Binder design against endoribonuclease YbeY from Phytoplasma

Target sequence: MDVKIINNTNFEINNLSIVLTQIFQNLDIGKKMNIIFVSDKYMKKVNNFYLKKNYTTDVLAFNDYTNDISLGDILIALPKAFKQAIQHNIRDEQEISFLALHGYFHLKGYEDKTEESLCEMIDLQQKILKKHNLHFDYY

Starting minibinder sequence: MSEAEEVQKIIEKNKGQEGFDLFLILLLIYIIYNPDEFESEEAVEKMEDIVLEEMKKEYGKDPNFASR

Predicted starting complex, target first:
Amino acid sequence: MDVKIINNTNFEINNLSIVLTQIFQNLDIGKKMNIIFVSDKYMKKVNNFYLKKNYTTDVLAFNDYTNDISLGDILIALPKAFKQAIQHNIRDEQEISFLALHGYFHLKGYEDKTEESLCEMIDLQQKILKKHNLHFDYY
Amino acid sequence: MSEAEEVQKIIEKNKGQEGFDLFLILLLIYIIYNPDEFESEEAVEKMEDIVLEEMKKEYGKDPNFASR
């Protein structure tokens, strides 16, 4: 699919952009979506508005139901994602690609509300990441 | 014309165009990142709420969110 990557942070994202483009280029041929890197401040504002319960989140996925070609938009809180990569002892591109794929599967209609559905979703994500030598031990 | 009315006008001008979803996201980013360009903190909050309500209409009431 065609992925447009928009950086609204002060971080350099050239390597992330290359890696994400490579991951998605062979998925859903003829479709497109946007990945937007945002601050923790922006993500908190959006998340508080929609959920009203102060859920912490690292990624949000917004379906574009008005367009058959566009899956929608994925927001990633990039400062939070970098901290999570450190906490998990993995590379930044592993964490960011994992979050982008998580958002992507949500746009495809997968859910993660039960332990079983979450495990299924993670396994799908890690299978794709393995093709790109980006997989890691999630557990 | 108030800053909130200007934001409403810009939204209406762009409604129905391709990429309106992305336009709303970027507009909210601009407002949040440039609070000093506006008359007051109250004006900023009102503009944010206007854009967020339009996002809710565009994407619906129950967005798919993800967390790790």

Nothing here is measured at the bench; all structures and effects on binding are computed predictions.

Round 1 tries Y59F+A66S. Binder Y59 rests on target F62 and N63 and hydrogen-bonds to D73, while binder A66 pairs backbones with target V59 and touches H102 and H106. Relative to the start, predicted binding improves. F59 retains only the F62 contact, and S66 adds hydrogen bonds to target H102 and the T57 backbone. These may outweigh the lost contacts, though neither replacement is tested alone. This variant becomes the parent sequence.

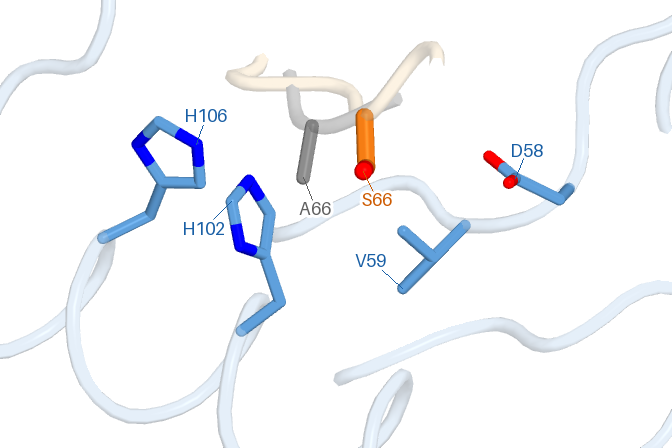
A66S, with the old side chain gray, the new one orange, and target D58, V59, H102 and H106 blue. Each close-up shows one of several predicted models, with close polar atoms joined by dashes; the text goes by what most predictions agree on, which may be fewer bonds.

Round 2 tries D49Q+K61D. Binder D49 has no lasting target contact, and K61 grazes target Y50. The pair makes the binder more potent in the prediction and is carried forward. Q49 only brushes target F49, D61 still grazes Y50, and binder S66 stops packing against target H102, so the contacts do not explain the gain.

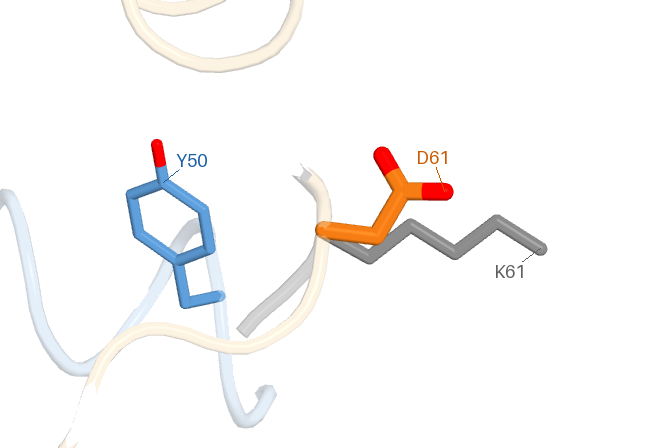
K61D beside target Y50.

Round 3 tries R68K. The binder's terminal arginine lies against target H88, F98 and Y138, with a hydrogen bond to H88 and a salt bridge to E95. If this replacement is made, the design is expected to bind far worse. K68 keeps only Y138, and binder P63 and F65 also lose contacts. Lysine preserves the charge but probably cannot span the partners that arginine's broad, flat guanidinium group reaches. R68 stays.

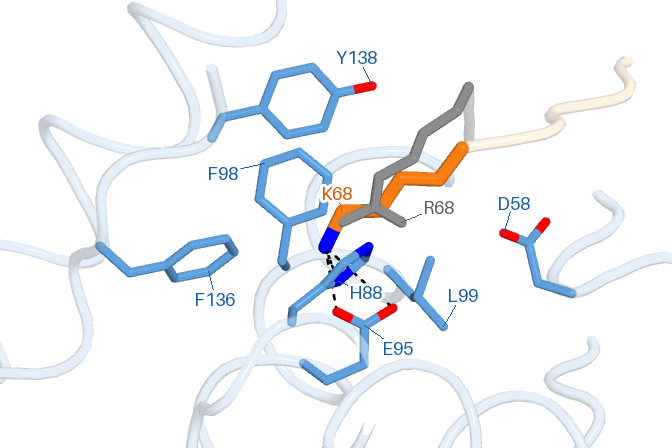
R68K among target H88, E95, F98 and Y138.

Round 4 tries R68Q, at the same arginine that links target H88 and E95. The result is worth noting, because predicted binding is severely impaired. Q68 touches only target D58, and binder P63 and F65 again lose contacts. With both lysine and neutral glutamine falling short, the site appears to need arginine's shape and charge together. The parent sequence stands.

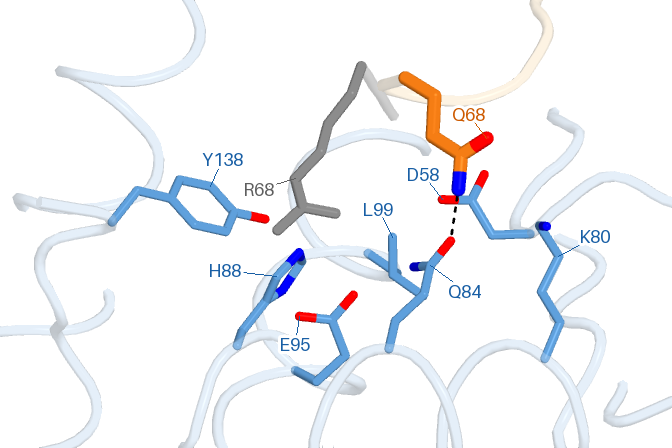
R68Q with target D58, H88, E95 and Y138.

Round 5 tries Y33E. In the binder's second helix, Y33 leans on and hydrogen-bonds to target loop residues N8 and S39. Relative to the parent sequence, computed binding improves, and E33 is adopted. It keeps a hydrogen bond to S39, while binder R68 gains contact with target L99. This polar patch seems to need a hydrogen-bond partner more than a ring.

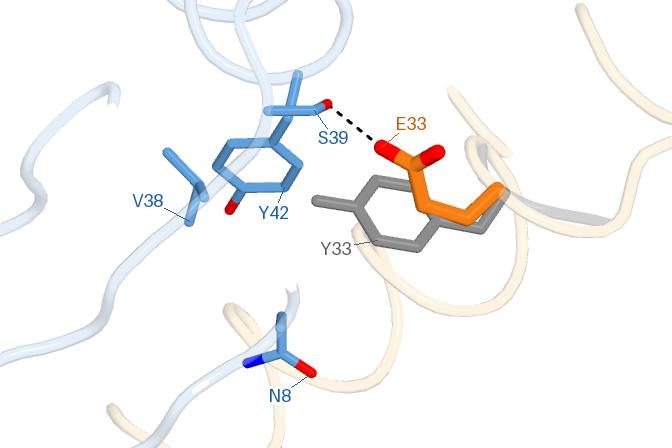
Y33E near target N8, V38, S39 and Y42.

Round 6 tries F59S, in the binder's third helix, where the ring sits against target F62. The replacement renders the binder less potent in the model and is dropped. S59 only skims target Y50, F62 and Y65, and binder P63 and F65 lose target L60 and T57, respectively. Serine is probably too small and polar to cover this aromatic surface.

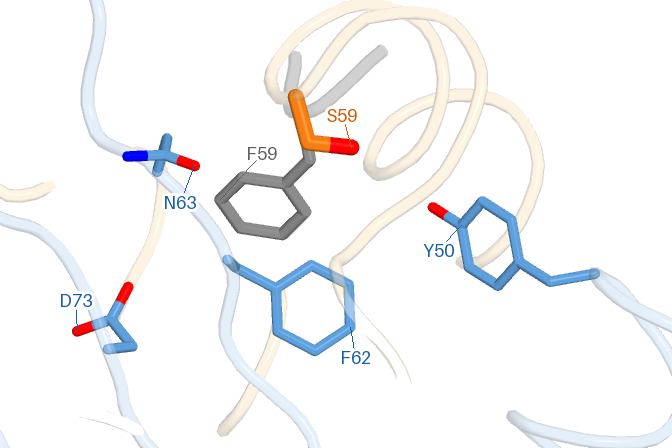
F59S with target Y50, F62, N63 and D73.

Round 7 tries F59N+N64G. Binder F59 contacts target F62, while binder strand residue N64 pairs backbones with target A61 and touches H106. With both replacements, the design is predicted to bind worse, and neither is kept. N59 still reaches F62, and G64 holds the pairing but loses H106; binder L22, P63 and R68 also shed contacts. A polar group against F62, a more flexible strand, or both could be responsible.

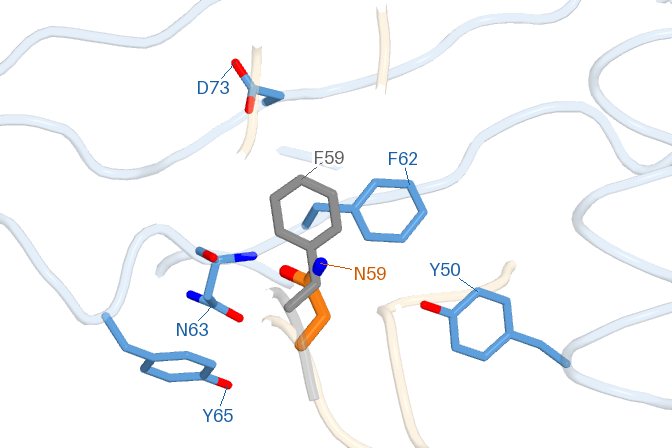
F59N with target Y50, F62 and Y65.

Round 8 tries I29A, where the binder's second helix meets target N8 and Y42. It merits a look, because it improves predicted binding. A29 keeps Y42 and gives up N8. A smaller side chain may let the helix settle more comfortably, although no new contact shows this. A29 joins the parent sequence.

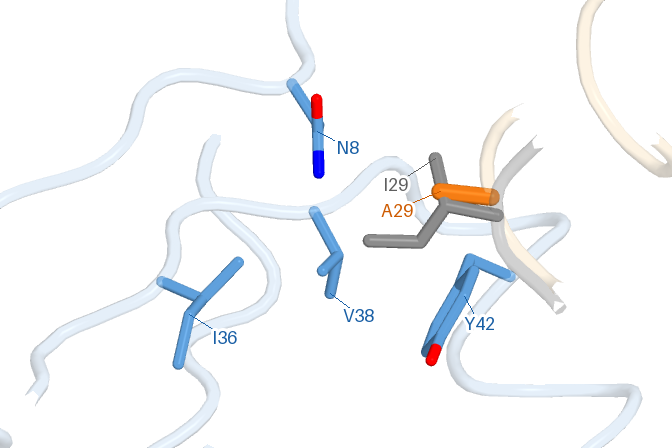
I29A near target N8, I36, V38 and Y42.

Round 9 tries E18K+K56R+N64E. Binder E18 forms a salt bridge with target K32, binder K56 lies on target F49 and Y50, and binder N64 engages target A61, N63 and H106. Relative to the parent sequence, predicted binding deteriorates sharply, and the set is discarded. The variant cannot be placed reliably on the target, so its contacts are unknown. Repulsion between K18 and target K32 is plausible, but no single replacement can be blamed.

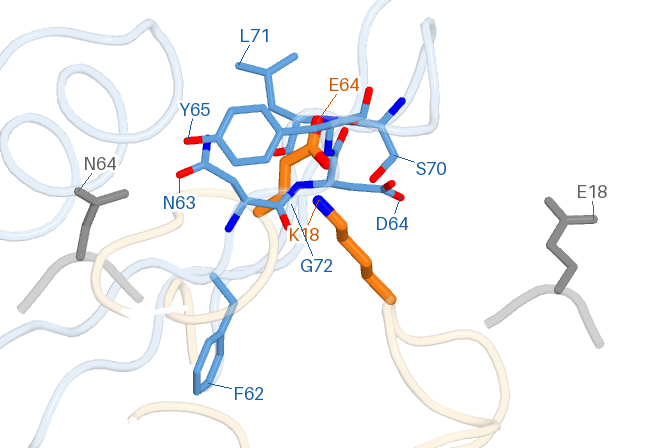
N64E and E18K, overlaid on the parent's pose, with target F62, N63, D64 and Y65.

Round 10 tries L28M+L52R. Binder L28 touches target Y42, and binder L52 touches V46 and F49 on the same target helix. The pair leaves the binder far less potent by prediction, so both leucines stay. M28 reaches Y42 and F49, but R52 loses V46. Binder E53 and K56 come off F49, while binder M55 and E58 find new contacts. A charge in this hydrophobic patch may displace the third helix, though methionine's share is unresolved.

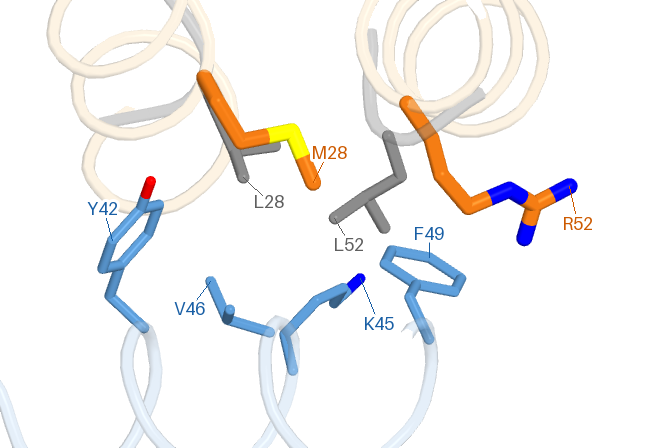
L52R and L28M against target Y42, K45, V46 and F49.

Round 11 tries K56R alone. The binder lysine lies across target F49 and Y50 and makes a backbone hydrogen bond with Y50. If it is replaced, the design is expected to bind about equally well. R56 gains a hydrogen bond to the F49 backbone and loses packing against Y50, apparently an even trade. The parent sequence keeps K56.

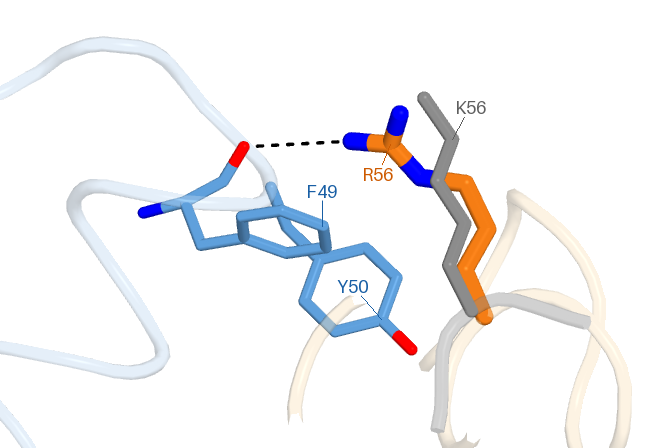
K56R beside target F49 and Y50.

Round 12 tries E33W+F59K. Binder E33 hydrogen-bonds to target S39, and binder F59 covers target F62. The pair is notable for greatly impairing modelled binding, and it is set aside. W33 exchanges the S39 bond for contact with target N10, K59 still touches F62, and binder I25, I32 and P63 lose interactions. The missing hydrogen bond and a charge beside an aromatic surface may both contribute.

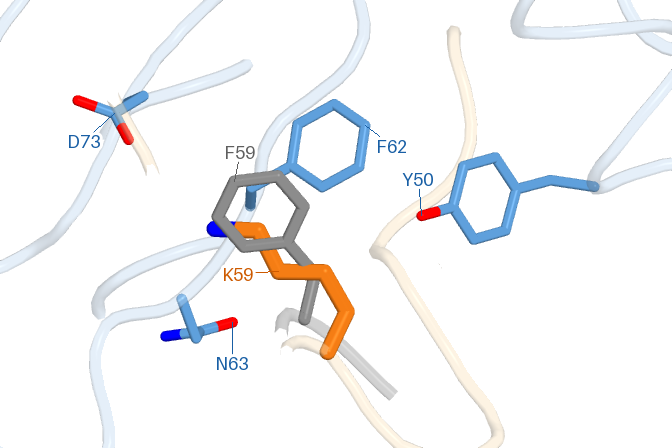
F59K with target Y50, F62, N63 and D73.

Round 13 tries A29N+Q49W. Binder A29 touches target Y42, and binder Q49 now rests on target F49. Relative to the parent sequence, predicted binding is essentially unchanged, and neither is adopted. N29 restores contact with target N8, while W49 hardly meets F49. Either these contacts matter little or the two effects cancel.

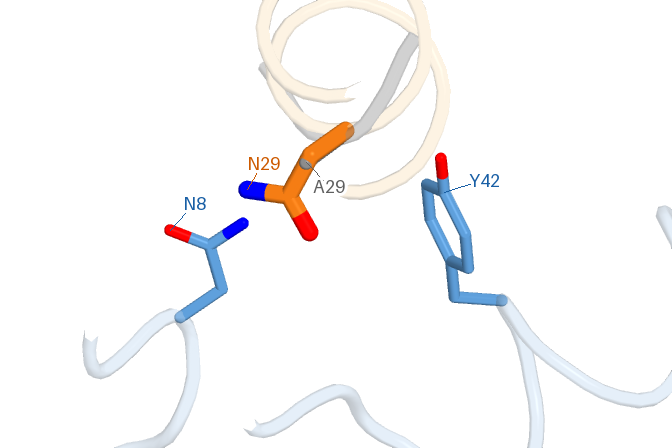
A29N near target N8 and Y42.

Round 14 tries E54A, at a position in the binder's third helix with no persistent target contact. It renders the binder neither appreciably more nor less potent in the model. Alanine finds no partner either, which likely explains the indifference. E54 remains.

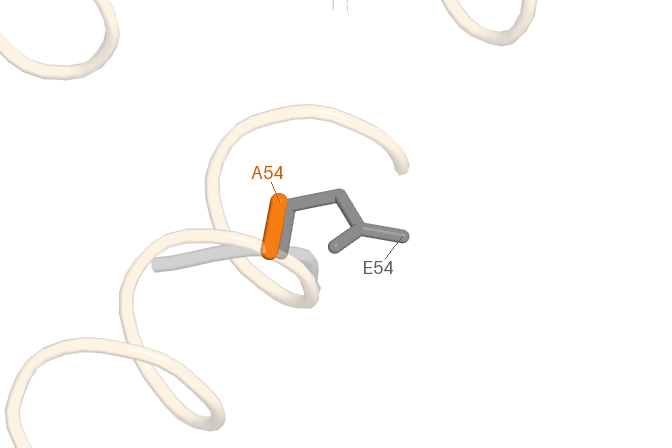
E54A, with no target residue near enough to draw.

Round 15 tries F20Y, in the binder's second helix, where F20 does not steadily engage the target. With this replacement, the design is predicted to bind about as well as before. Y20 also makes no lasting contact, so the added hydroxyl seems to offer the interface nothing. F20 remains.

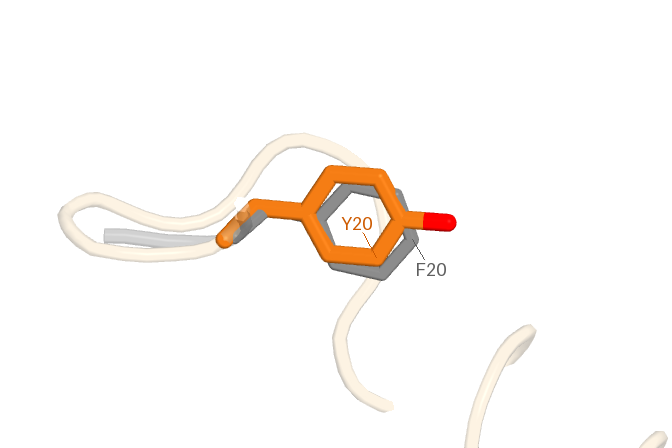
F20Y, with no target residue within drawing range.

Round 16 tries E48K+N64H. Binder E48 forms a salt bridge with target K45, and binder N64 contacts target A61, N63 and H106. The pair deserves attention, because computed binding falls steeply. H64 preserves the asparagine's contacts, whereas K48 loses the bridge and sets a positive charge against K45. Binder E45 picks up that bridge, but binder K56 loses target Y50. The charge reversal is the likelier cause, though it is not isolated. The parent sequence stands.

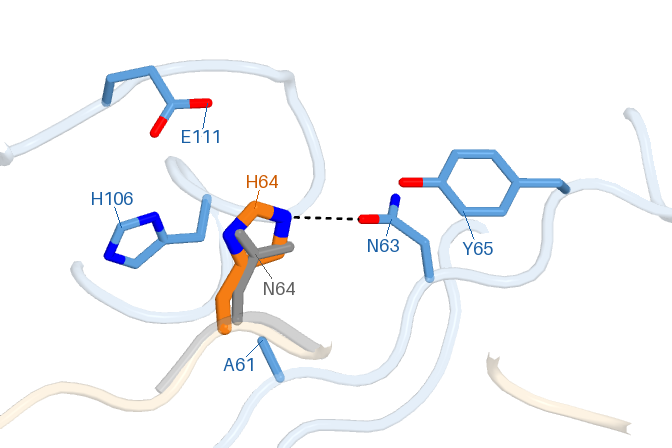
N64H with target A61, N63 and H106.

Round 17 tries L28I, where the binder leucine lies against target Y42. Relative to the parent sequence, predicted binding deteriorates, so L28 is retained. I28 still touches Y42, but binder K56 no longer packs against target Y50. Branching nearer the backbone may alter how the binder's helices sit on the target.

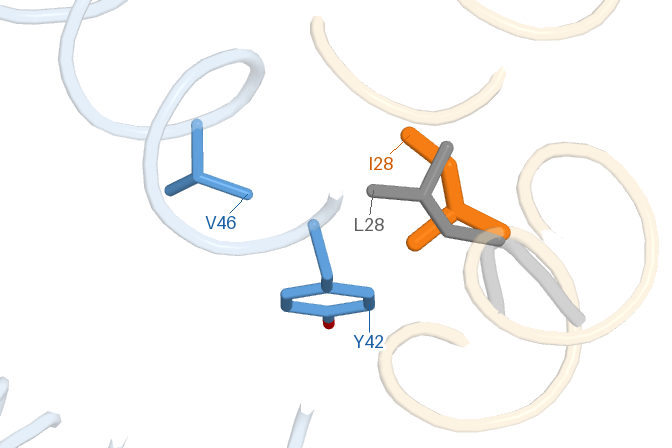
L28I beside target Y42 and V46.

Round 18 tries K56R+E58F+N64W. Binder K56 contacts target F49 and Y50, binder E58 has no steady partner, and binder N64 meets target A61, N63 and H106. Together they render the binder more potent in the prediction, and all are carried forward. W64 keeps the A61 backbone pairing and spreads over target V59, A61, H102, G103 and H106. R56 hydrogen-bonds to the F49 backbone, and F58 makes no lasting contact. Binder S66 loses its bond to H102, and binder R68 loses some packing. Since K56R alone is about neutral, the broad tryptophan ring is a plausible source of the gain, but it is never tested separately.

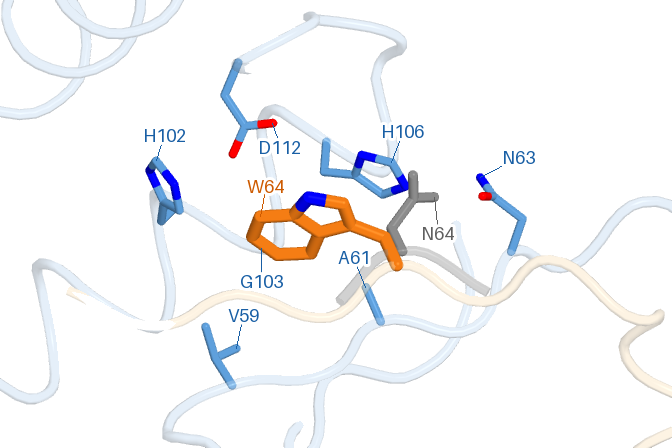
N64W among target V59, A61, H102, G103 and H106.

Round 19 tries P63L+S66F. Binder P63 sits against target Y50, L60 and F62, and binder S66 makes backbone hydrogen bonds with target T57 and V59. If both are made, the design is expected to bind about equally well. L63 keeps the proline's partners. F66 covers target V59, L99 and H102, while binder W64 leaves V59, H102 and G103 for target N63 and E111. The two rings may be competing for one surface. The parent sequence is unchanged.

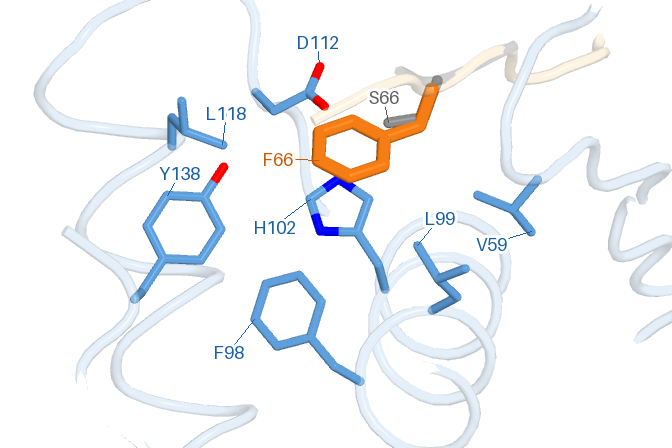
S66F with target V59, F98, L99 and H102.

The best design comes from round 18. It carries I29A+Y33E+D49Q+K56R+E58F+Y59F+K61D+N64W+A66S and is predicted to bind far better than the start.

Final sequence: MSEAEEVQKIIEKNKGQEGFDLFLILLLAYIIENPDEFESEEAVEKMEQIVLEEMRKFFGDDPWFSSR

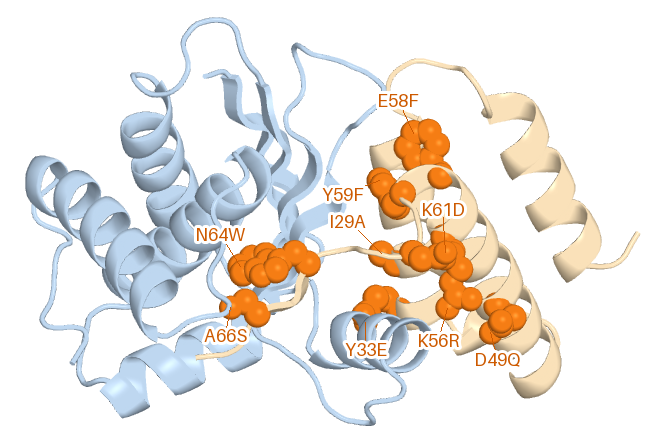
The final complex, with the target pale blue, the binder pale orange and side chains that differ from the start as orange spheres.

The predictions favor a binder that pairs a short strand with target V59 and A61 and lays hydrophobic side chains along target Y42, V46, F49 and F62. The clearest requirement is arginine at binder position 68, reaching target E95, F98 and Y138. Phenylalanine suits position 59, and leucine suits 28 and probably 52. At 29 alanine is preferred to isoleucine, and at 33 glutamate, hydrogen-bonded to target S39, is preferred to tyrosine. The best design puts tryptophan at 64 beside a small residue at 66, and keeps E18 and E48 opposite target K32 and K45, although the evidence for these comes from combined replacements. Binder L22, I25, I32 and F65 supply further packing but are never varied.

The predictions disfavor lysine or glutamine at 68, serine at 59 and isoleucine at 28, so even conservative replacements can be costly. Less directly, they argue against other polar residues at 59, a charge at 52 and positive charges facing the target's lysines. Single replacements away from the interface, at 20 and 54, bring no predicted benefit.